The target is dTTP/UTP pyrophosphatase from Mycoplasmatota.

Target sequence: MKDNLKIILGSKSPRRRELLTQMGYKFSTEPIEIDEAVASYENVRDYVRQIAARKGRIISQKHPDDLVICADTIVALGETIFEKPKDQEDARRMIKALAGRSHDVFTAVFLKLEEQEKTFIVRTRVEIDSMTDDEIEAYVSTDEPYDKAGAYAIQGQFGKYIKGIRGDYYNVMGLPICRLHREIEKFFGE

Starting minibinder sequence: SEEAEKEAKLQRILESARLIFQDYQEDYEEIIAGGDAKEAEIYVEQLKEDIEAIRKKIKSDSPEYLELMKKFYELLEKLKELYEKLKNQ

Computed backbone of the complex, before any changes:
């Protein structure tokens, strides 16, 4: 890594900050909020890729000499995208739809340094146990759902309902650090 | 016109599918570099699903579409072979 290279994390997510710190990187954060409306997309990968790249390009314009990292995470049940719930009713709807089923978590990660730009996607399959209405109600009555795609956190209280995953655990938290490490090395290695 | 709209839809689907193909080609190379049978199995499952999703969105006999789908199926076979090799180690 170059001695005076800066890394900019374009994210509001405390989880992404924690994960990037865990990787041993020093970085600055620049929170970004954009209108995440996507005019058209062909599939859920296309959807999440467009959002991550839009955030990343905005941040990169302000930091043309820095390594910019932006990400976006969605929960998908087939072609249905679950974002952050609007309120408790929305969270209840989401958990009810996901309970007793397997779904996918997609995280798109945008990387840019000078002229090098890449957006990659990681997919993890998550299996959620059956839940009673009382269990769903108890969970959505906590604070945990409301800043998370699909209304749940694998690393939190919801973890007891997760039967297993197929893929990268950290991807479900919002940053696929194993793949991100490999991709960052490619930017520095040639 | 209806023909122009069908051609525009085909081109959007082809463009999106090419990006998906590139993603799977990269996944294949990552497994070659040091992946295991579990990773290979996951990618076989995912690629099968994405091929079917593309086929459901469009039916076309254009040479461009047919060539891309052939590449997808060839990559699927390479991933299956890689999975079988890794599983038996």
């Amino acid at each position: 890594m170059k001695d005076n290279l800066k890394i900019i994390l374009g994210s509001k997510s405390p989880r992404r900050r924690e994960l990037l710190t865990q990787m041993g990187y020093k970085f600055s954060t620049e929170p970004i909020e954009i209108d995440e409306a996507v005019a058209s997309y062909e599939n859920v990968r296309d959807y999440v890729r467009q959002i991550a790249a839009r955030k990343g390009r905005i941040i990169s314009q302000k930091h043309p000499d820095d390594l910019v990292i932006c990400a976006d995470t969605i929960v998908a049940l087939g072609e249905t995208i679950f974002e952050k719930p609007k309120d408790q009713e929305d969270a209840r709807r989401m958990i009810k739809a996901l309970a007793g089923r397997s779904h996918d978590v997609f995280t798109a990660v945008f990387l840019k340094l000078e002229e090098q730009e890449k957006t990659f996607i990681v997919r993890t399959r998550v299996e959620i146990d059956s839940m009673t209405d009382d269990e769903i109600e108890a969970y959505v009555s906590t604070d945990e759902p409301y800043d998370k795609a699909g209304a749940y956190a694998i690393q939190g209280q919801f973890g007891k309902y997760i039967k297993g995953i197929r893929g990268d655990y950290y991807n479900v938290m919002g940053l696929p650090i194993c793949r991100l490490h490999r991709e960052i090395e490619k930017f520095f290695g040639e | 016109s209806e023909e122009a709209e069908k051609e525009a839809k085909l081109q959007r689907i082809l463009e999106s599918a090419r990006l998906i193909f590139q993603d799977y080609q990269e996944d294949y190379e990552e497994i070659i570099a040091g992946g295991d049978a579990k990773e290979a199995e996951i990618y076989v499952e995912q690629l099968k699903e994405d091929i079917e999703a593309i086929r459901k969105k469009i039916k076309s006999d254009s040479p461009e579409y047919l060539e891309l789908m052939k590449k997808f199926y060839e990559l699927l076979e390479k991933l299956k072979e890689l999975y079988e090799k890794l599983k038996n180690q």

All structures and binding outcomes here are computed predictions, not measurements.

## Step 1: Y24Q and K57H

Is the binder carrying Y24Q and K57H predicted to retain less affinity than the starting design, the first baseline?

Prediction: Yes, far less. In the baseline, binder Y24 on helix 1 hydrogen bonds to target R45, and binder K57 on helix 2 to the backbone of target E42. The variant cannot be placed reliably on the target. The shorter side chains may miss those partners, though neither mutation is tested alone. The baseline stays.

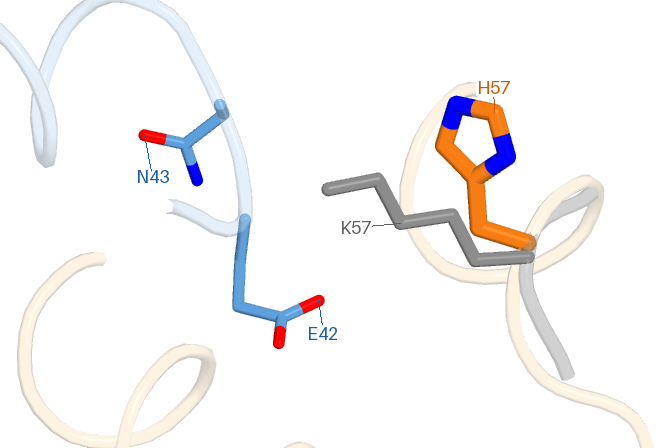
K57H near target E42 and N43, overlaid on the earlier pose, with the old side chain gray, the new one orange and target residues blue. In every panel, a dashed line is a polar contact in that particular model; the text follows the consensus of the predictions, so the two can differ.

## Step 2: R12K and D27N

Could you tell me whether R12K with D27N loses or gains predicted affinity?

Prediction: Neither, to any clear degree. On binder helix 1, R12 forms a salt bridge with target E42, and D27 forms one with target R179. Their replacements only graze those partners, while binder Q46 gains a hydrogen bond to the backbone of target R123. The two bridges seem dispensable here, or their loss is offset. Neither mutation is kept.

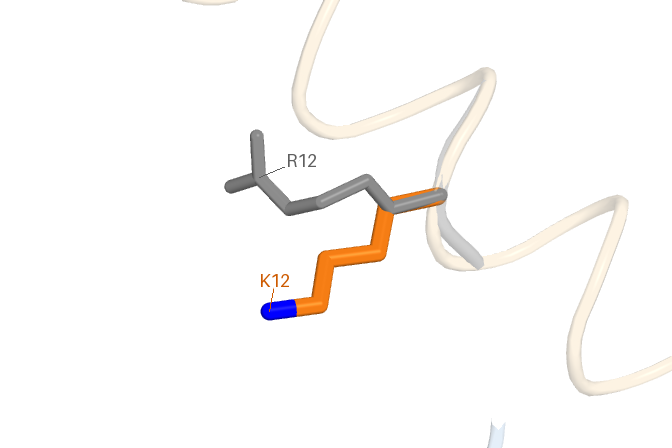
R12K, with the old binder overlaid on the new pose and no target residue near enough to draw.

## Step 3: D23E

Is it true that D23E would impair modeled recognition of the target?

Prediction: True, recognition would be impaired. Binder D23, on helix 1, forms salt bridges with target R45 and R49. Glutamate keeps the charge but adds a methylene group, and the variant has no dependable binding pose. This suggests that side-chain length matters here as well as charge. D23 stays.

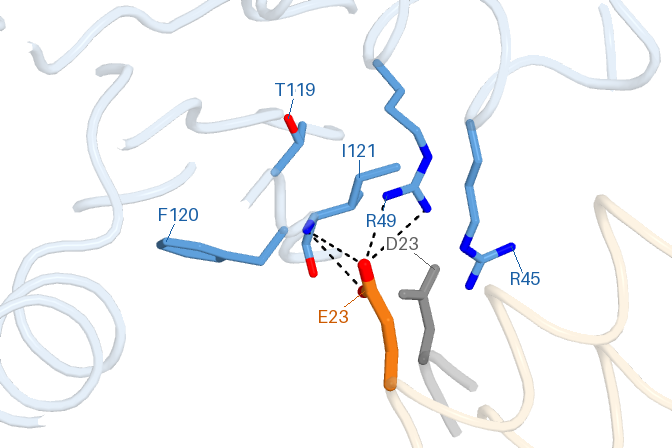
D23E with target R45, R49, T119, F120 and I121.

## Step 4: E49K

How does E49K affect this binder compared with the baseline?

Prediction: It probably underperforms by a wide margin. Binder E49, on helix 2, pairs with target R123 and R125, although it also lies near the acidic target D104. With lysine, the model cannot settle on a complex. A positive charge facing two arginines is a likely cause, and the mutation is dropped.

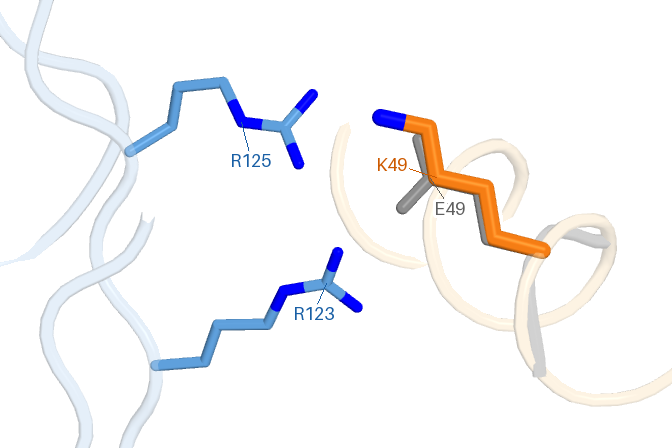
E49K overlaid on the earlier pose, with target R123 and R125.

## Step 5: E30Y

Does the E30Y variant retain less predicted affinity than the baseline?

Prediction: No, it holds far more. Binder E30, on helix 1, forms salt bridges with target R182 and K186 but sits near target E183. Tyrosine instead rests against target R179 and R182, plausibly removing repulsion while giving the arginines a broad aromatic surface.

Elsewhere, binder E15 and L19 settle against target E42, while binder R12 and E26 lose their bridges to target E42 and R179, respectively. E30Y enters the baseline.

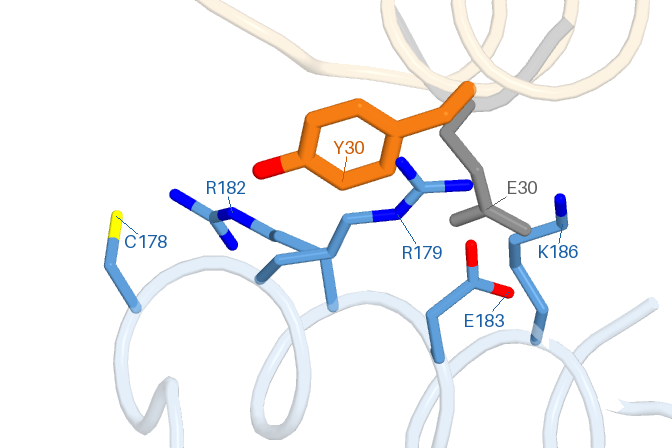
E30Y with target C178, R179, R182, E183 and K186, the old binder overlaid on the new pose.

## Step 6: S16D and E26A

Does pairing S16D with E26A lose or gain affinity in the model?

Prediction: It loses a great deal. Binder S16, on helix 1, lies against target E42 and hydrogen bonds to target N43 through both side chain and backbone. Aspartate keeps only a side-chain bond to N43. Binder position 26 scarcely reaches target R179 before or after. A new negative charge near E42 may be the trouble, but the two effects are not separated. Both mutations are discarded.

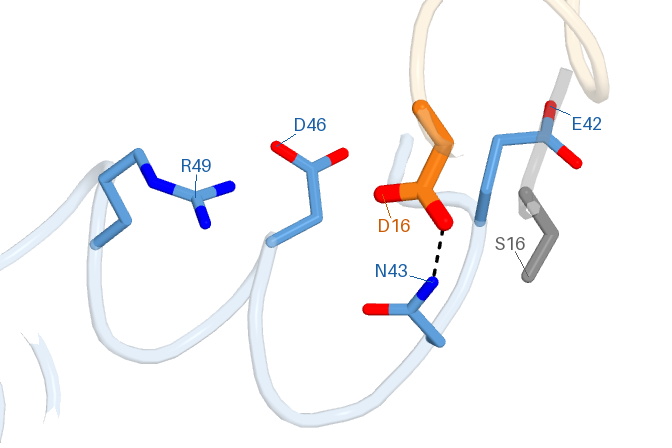
S16D with target E42, N43, D46 and R49.

## Step 7: L19V

Would L19V be expected to impair recognition of the target?

Prediction: Yes, recognition would suffer. Binder L19, on helix 1, contacts target E42 and D46, whereas the shorter valine reaches only E42. Binder E15 also ends up near the like charge of target E42. Lost packing and added repulsion could both contribute, and leucine stays.

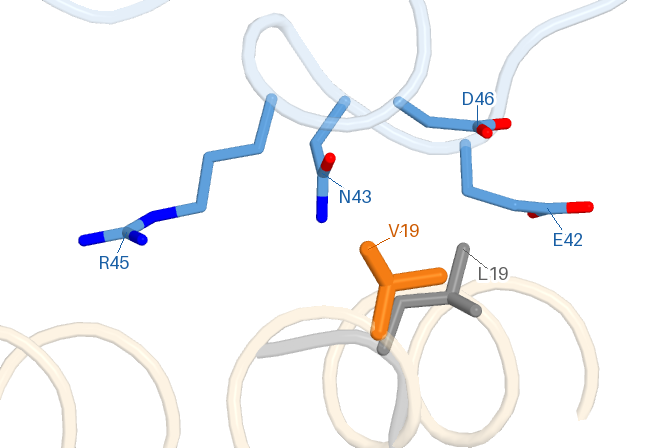
L19V with target E42, N43, R45 and D46.

## Step 8: I42E

How does the I42E variant compare with the baseline?

Prediction: It probably performs far worse. Binder I42, on helix 2, only brushes target R166 and G167. Glutamate forms a salt bridge with R166, but binder E41 and E45 lose theirs to the same arginine. The added acid appears to compete with its neighbors in an already negative patch. It is not kept.

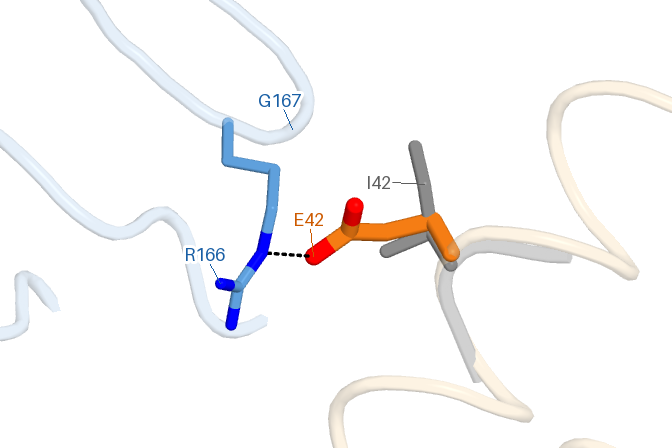
I42E with target R166 and G167.

## Step 9: L19E and D23E

Is a variant with L19E and D23E expected to retain less affinity than the baseline?

Prediction: Yes, much less. The binder adopts a different pose. Its residue 19 leaves target E42 and D46 for a salt bridge with target R179. Its residue 23 keeps the bridge to target R45, loses R49 and meets R123. An acid at 19 may be repelled from its old acidic surroundings, adding to the penalty seen for D23E alone. The baseline is unchanged.

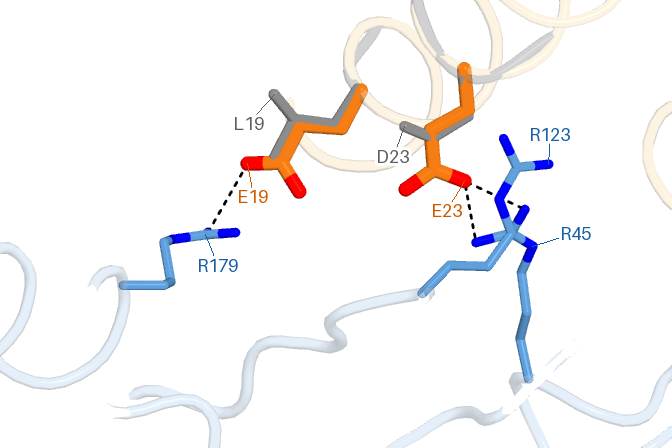
L19E and D23E with target R45, R123 and R179, the old binder overlaid on the new pose.

## Step 10: A33E and E49W

Can you say whether A33E with E49W loses or gains computed affinity?

Prediction: Neither, it is about level. On binder helix 1, A33E turns a packing contact with target K186 into a salt bridge. E49W trades bridges to target R123 and R125 for packing against both, and binder Y24 gains a hydrogen bond to R123. Position 49 may therefore tolerate an aromatic ring better than a positive charge, although A33E could mask a cost. Neither is carried forward.

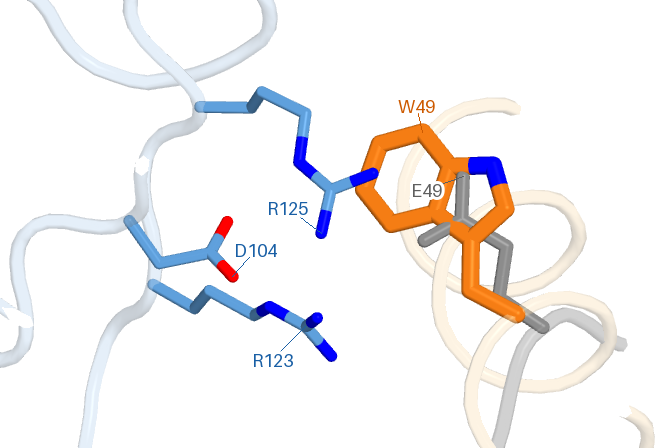
E49W with target D104, R123 and R125.

## Step 11: E15F and D50W

Is it true that E15F with D50W would impair predicted recognition?

Prediction: True, and severely. In the baseline, binder E15 touches target E42, and binder D50 on helix 2 forms salt bridges with target R45 and R123. The variant docks differently, with F15 lacking a stable partner and W50 lying against target E42. Replacing a small acid between two arginines with a bulky ring is a plausible cause, though E15F may share the blame. Both are dropped.

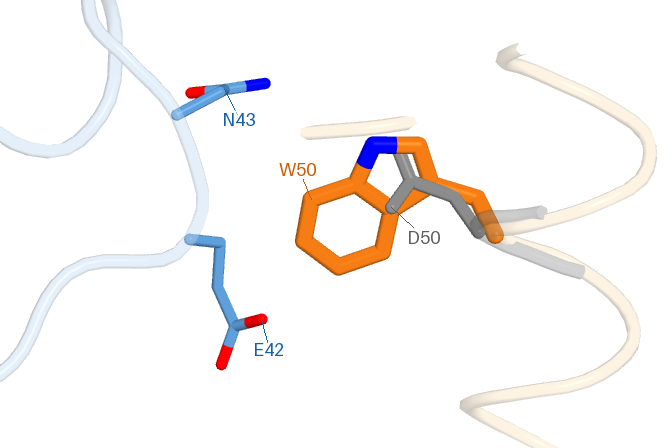
D50W with target E42 and N43, the old binder overlaid on the new pose.

## Step 12: G34I and Q46F

What do G34I and Q46F do to this binder relative to the baseline?

Prediction: The variant probably outperforms it. Binder Q46, on helix 2, lies against target R123 and hydrogen bonds to its backbone. Phenylalanine gives up that bond but covers both R123 and R125. Binder position 34, on helix 1, only skims target R182 either way.

Binder R12 also regains its bridge to target E42 as binder E15 and L19 leave that residue, and binder I20 meets target R45. Aromatic packing may help, as may replacing a flexible glycine in a helix. Both mutations join the baseline.

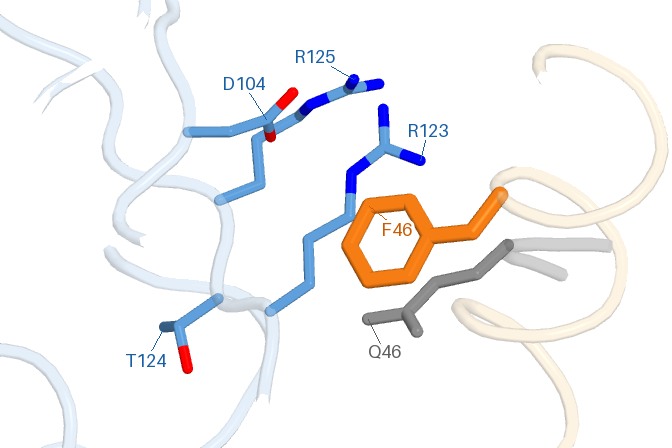
Q46F with target D104, R123, T124 and R125.

## Step 13: F46R

Does the F46R variant retain less modeled affinity than the baseline?

Prediction: Yes, far less. Arginine restores the hydrogen bond to the backbone of target R123, but puts a positive charge beside that residue and loses the ring's contact with target R125. Binder Y24 also stops resting on target R45. Since neutral glutamine makes the same backbone bond, charge repulsion is a likely part of the penalty. F46 stays.

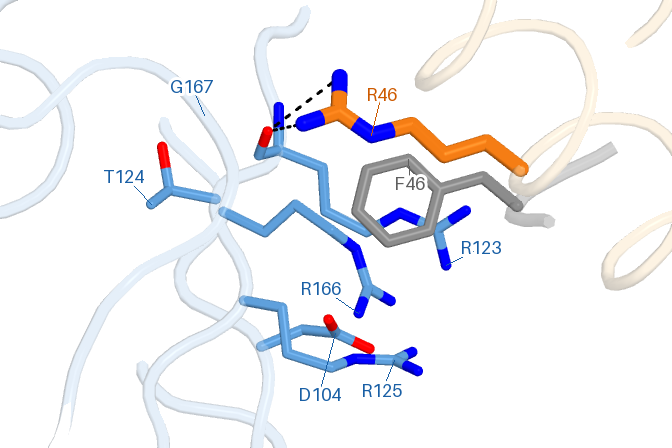
F46R with target D104, R123, T124, R125, R166 and G167.

## Step 14: I42V

Could you tell me whether I42V is predicted to lose or gain affinity?

Prediction: There is no clear gain or loss. In this baseline, binder I42 sits against target R166, and valine does the same with one carbon fewer. Either branched, nonpolar side chain seems adequate. The baseline keeps isoleucine.

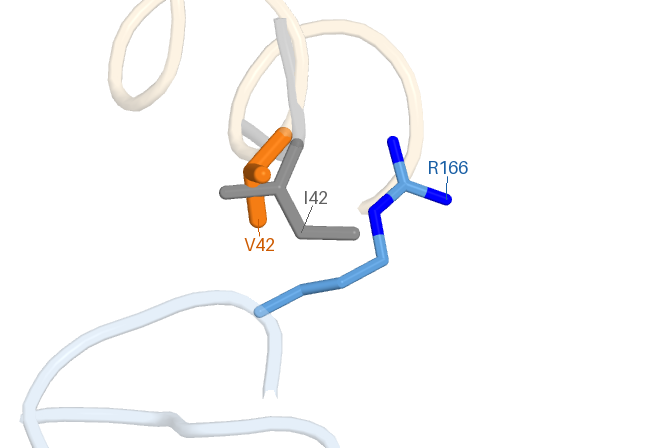
I42V with target R166.

## Step 15: D23Y and K57Y

Would D23Y together with K57Y impair recognition in the model?

Prediction: Yes, it would. Binder Y23 lies against target R45, R49 and I121, but the aspartate's salt bridges are gone. Binder Y57 finds no lasting contact to replace the lysine's bond to the backbone of target E42. Binder I20 and Y24 also lose their packing with target R45. The new ring contacts apparently cannot repay these combined losses, and both mutations are left behind.

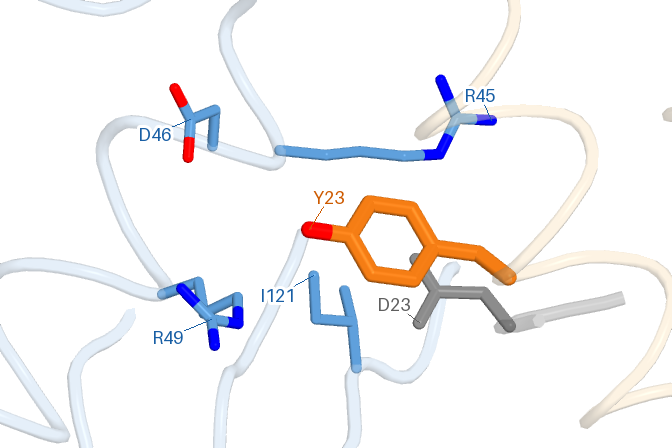
D23Y with target R45, D46, R49 and I121.

## Step 16: E29L

How does E29L fare against the baseline?

Prediction: It probably matches it. Binder E29, on helix 1, forms a salt bridge with target K186, while leucine has no consistent contact with the target. That bridge seems to contribute little, as is common for charge pairs exposed to water. E29 is retained.

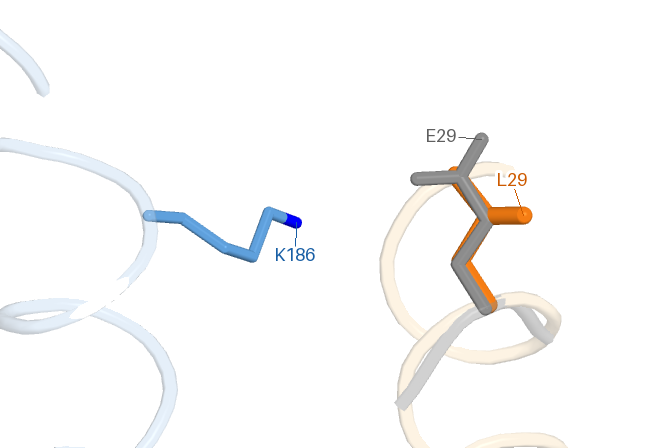
E29L with target K186.

## Step 17: R12H and D27V

With R12H and D27V, does the binder retain less predicted affinity?

Prediction: Yes, it retains less. Binder H12 touches target E42 without a salt bridge, and binder V27 hardly reaches target R179, which pairs with binder E26 instead. Losing the bridges at 12 and 27 is tolerated in step 2, so other effects may matter more. Here binder D23 also loses its bridge to target R45, and binder Y24 its packing there. The baseline stands.

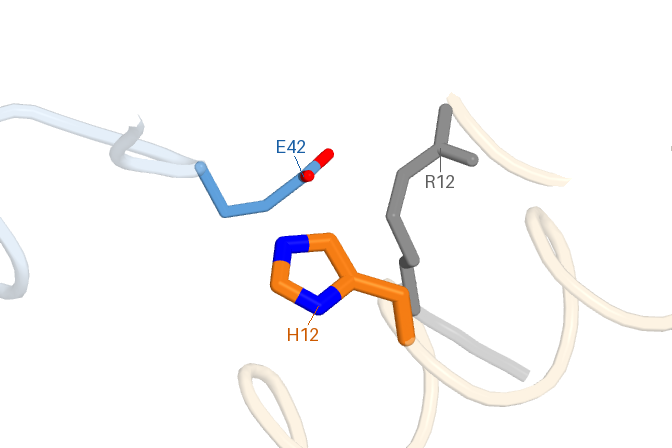
R12H with target E42.

## Step 18: E26D and E39L

Is E26D with E39L expected to lose or gain affinity?

Prediction: It gains affinity. On binder helix 1, the shorter D26 keeps the salt bridge to target K118 and is no longer close to the like charge of target E183. Binder position 39, on helix 2, makes only glancing contact with target G167 in either form, and binder Y24 gains a hydrogen bond to target R123. Reduced repulsion is a reasonable explanation, but E39L may contribute in ways the contacts do not show. Both mutations are kept.

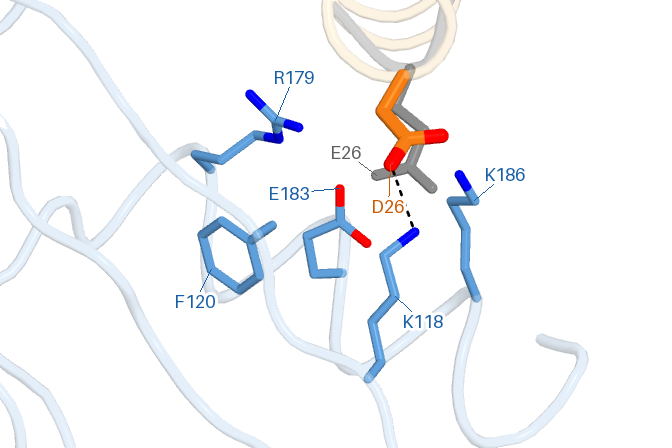
E26D with target K118, F120, R179, E183 and K186.

## Which design ranks highest?

The best design carries E26D, E30Y, G34I, E39L and Q46F. It is predicted to bind far better than the start, with a confidently modeled interface.

Final sequence: SEEAEKEAKLQRILESARLIFQDYQDDYEYIIAIGDAKLAEIYVEFLKEDIEAIRKKIKSDSPEYLELMKKFYELLEKLKELYEKLKNQ

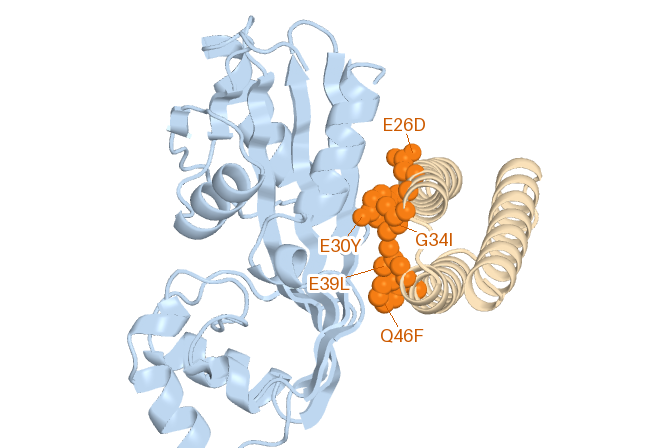
The whole final complex, with the target pale blue, the binder pale orange and side chains that differ from the start as orange spheres.

## What does this target want from a binder?

The predictions favor acids and aromatic rings facing an arginine-rich surface. On binder helix 1, they favor a short acid at 23 for target R45 and R49, leucine over valine at 19, and tyrosine at 30 against target C178, R179 and R182. That tyrosine is the only gain traced to a single mutation. On helix 2, they favor phenylalanine at 46 and glutamate, or possibly tryptophan, at 49 for target R123 and R125. They also favor isoleucine or valine at 42 beside target R166.

Paired mutations give less direct support for binder D26 at target K118 and binder D50 between target R45 and R123. The same holds for the hydrogen bonds from binder S16, Y24 and K57 to target N43, R45 and the E42 backbone, respectively.

The predictions disfavor positive charge at binder positions 46 and 49, a longer side chain at 23 and an extra acid at 42. Variants that include an acid at 16 or 19, or tryptophan at 50, also fare poorly. A salt bridge alone is a weak guide to predicted affinity: the one at binder position 29 appears expendable, and the value of others seems to depend on their reach and on the charges around them.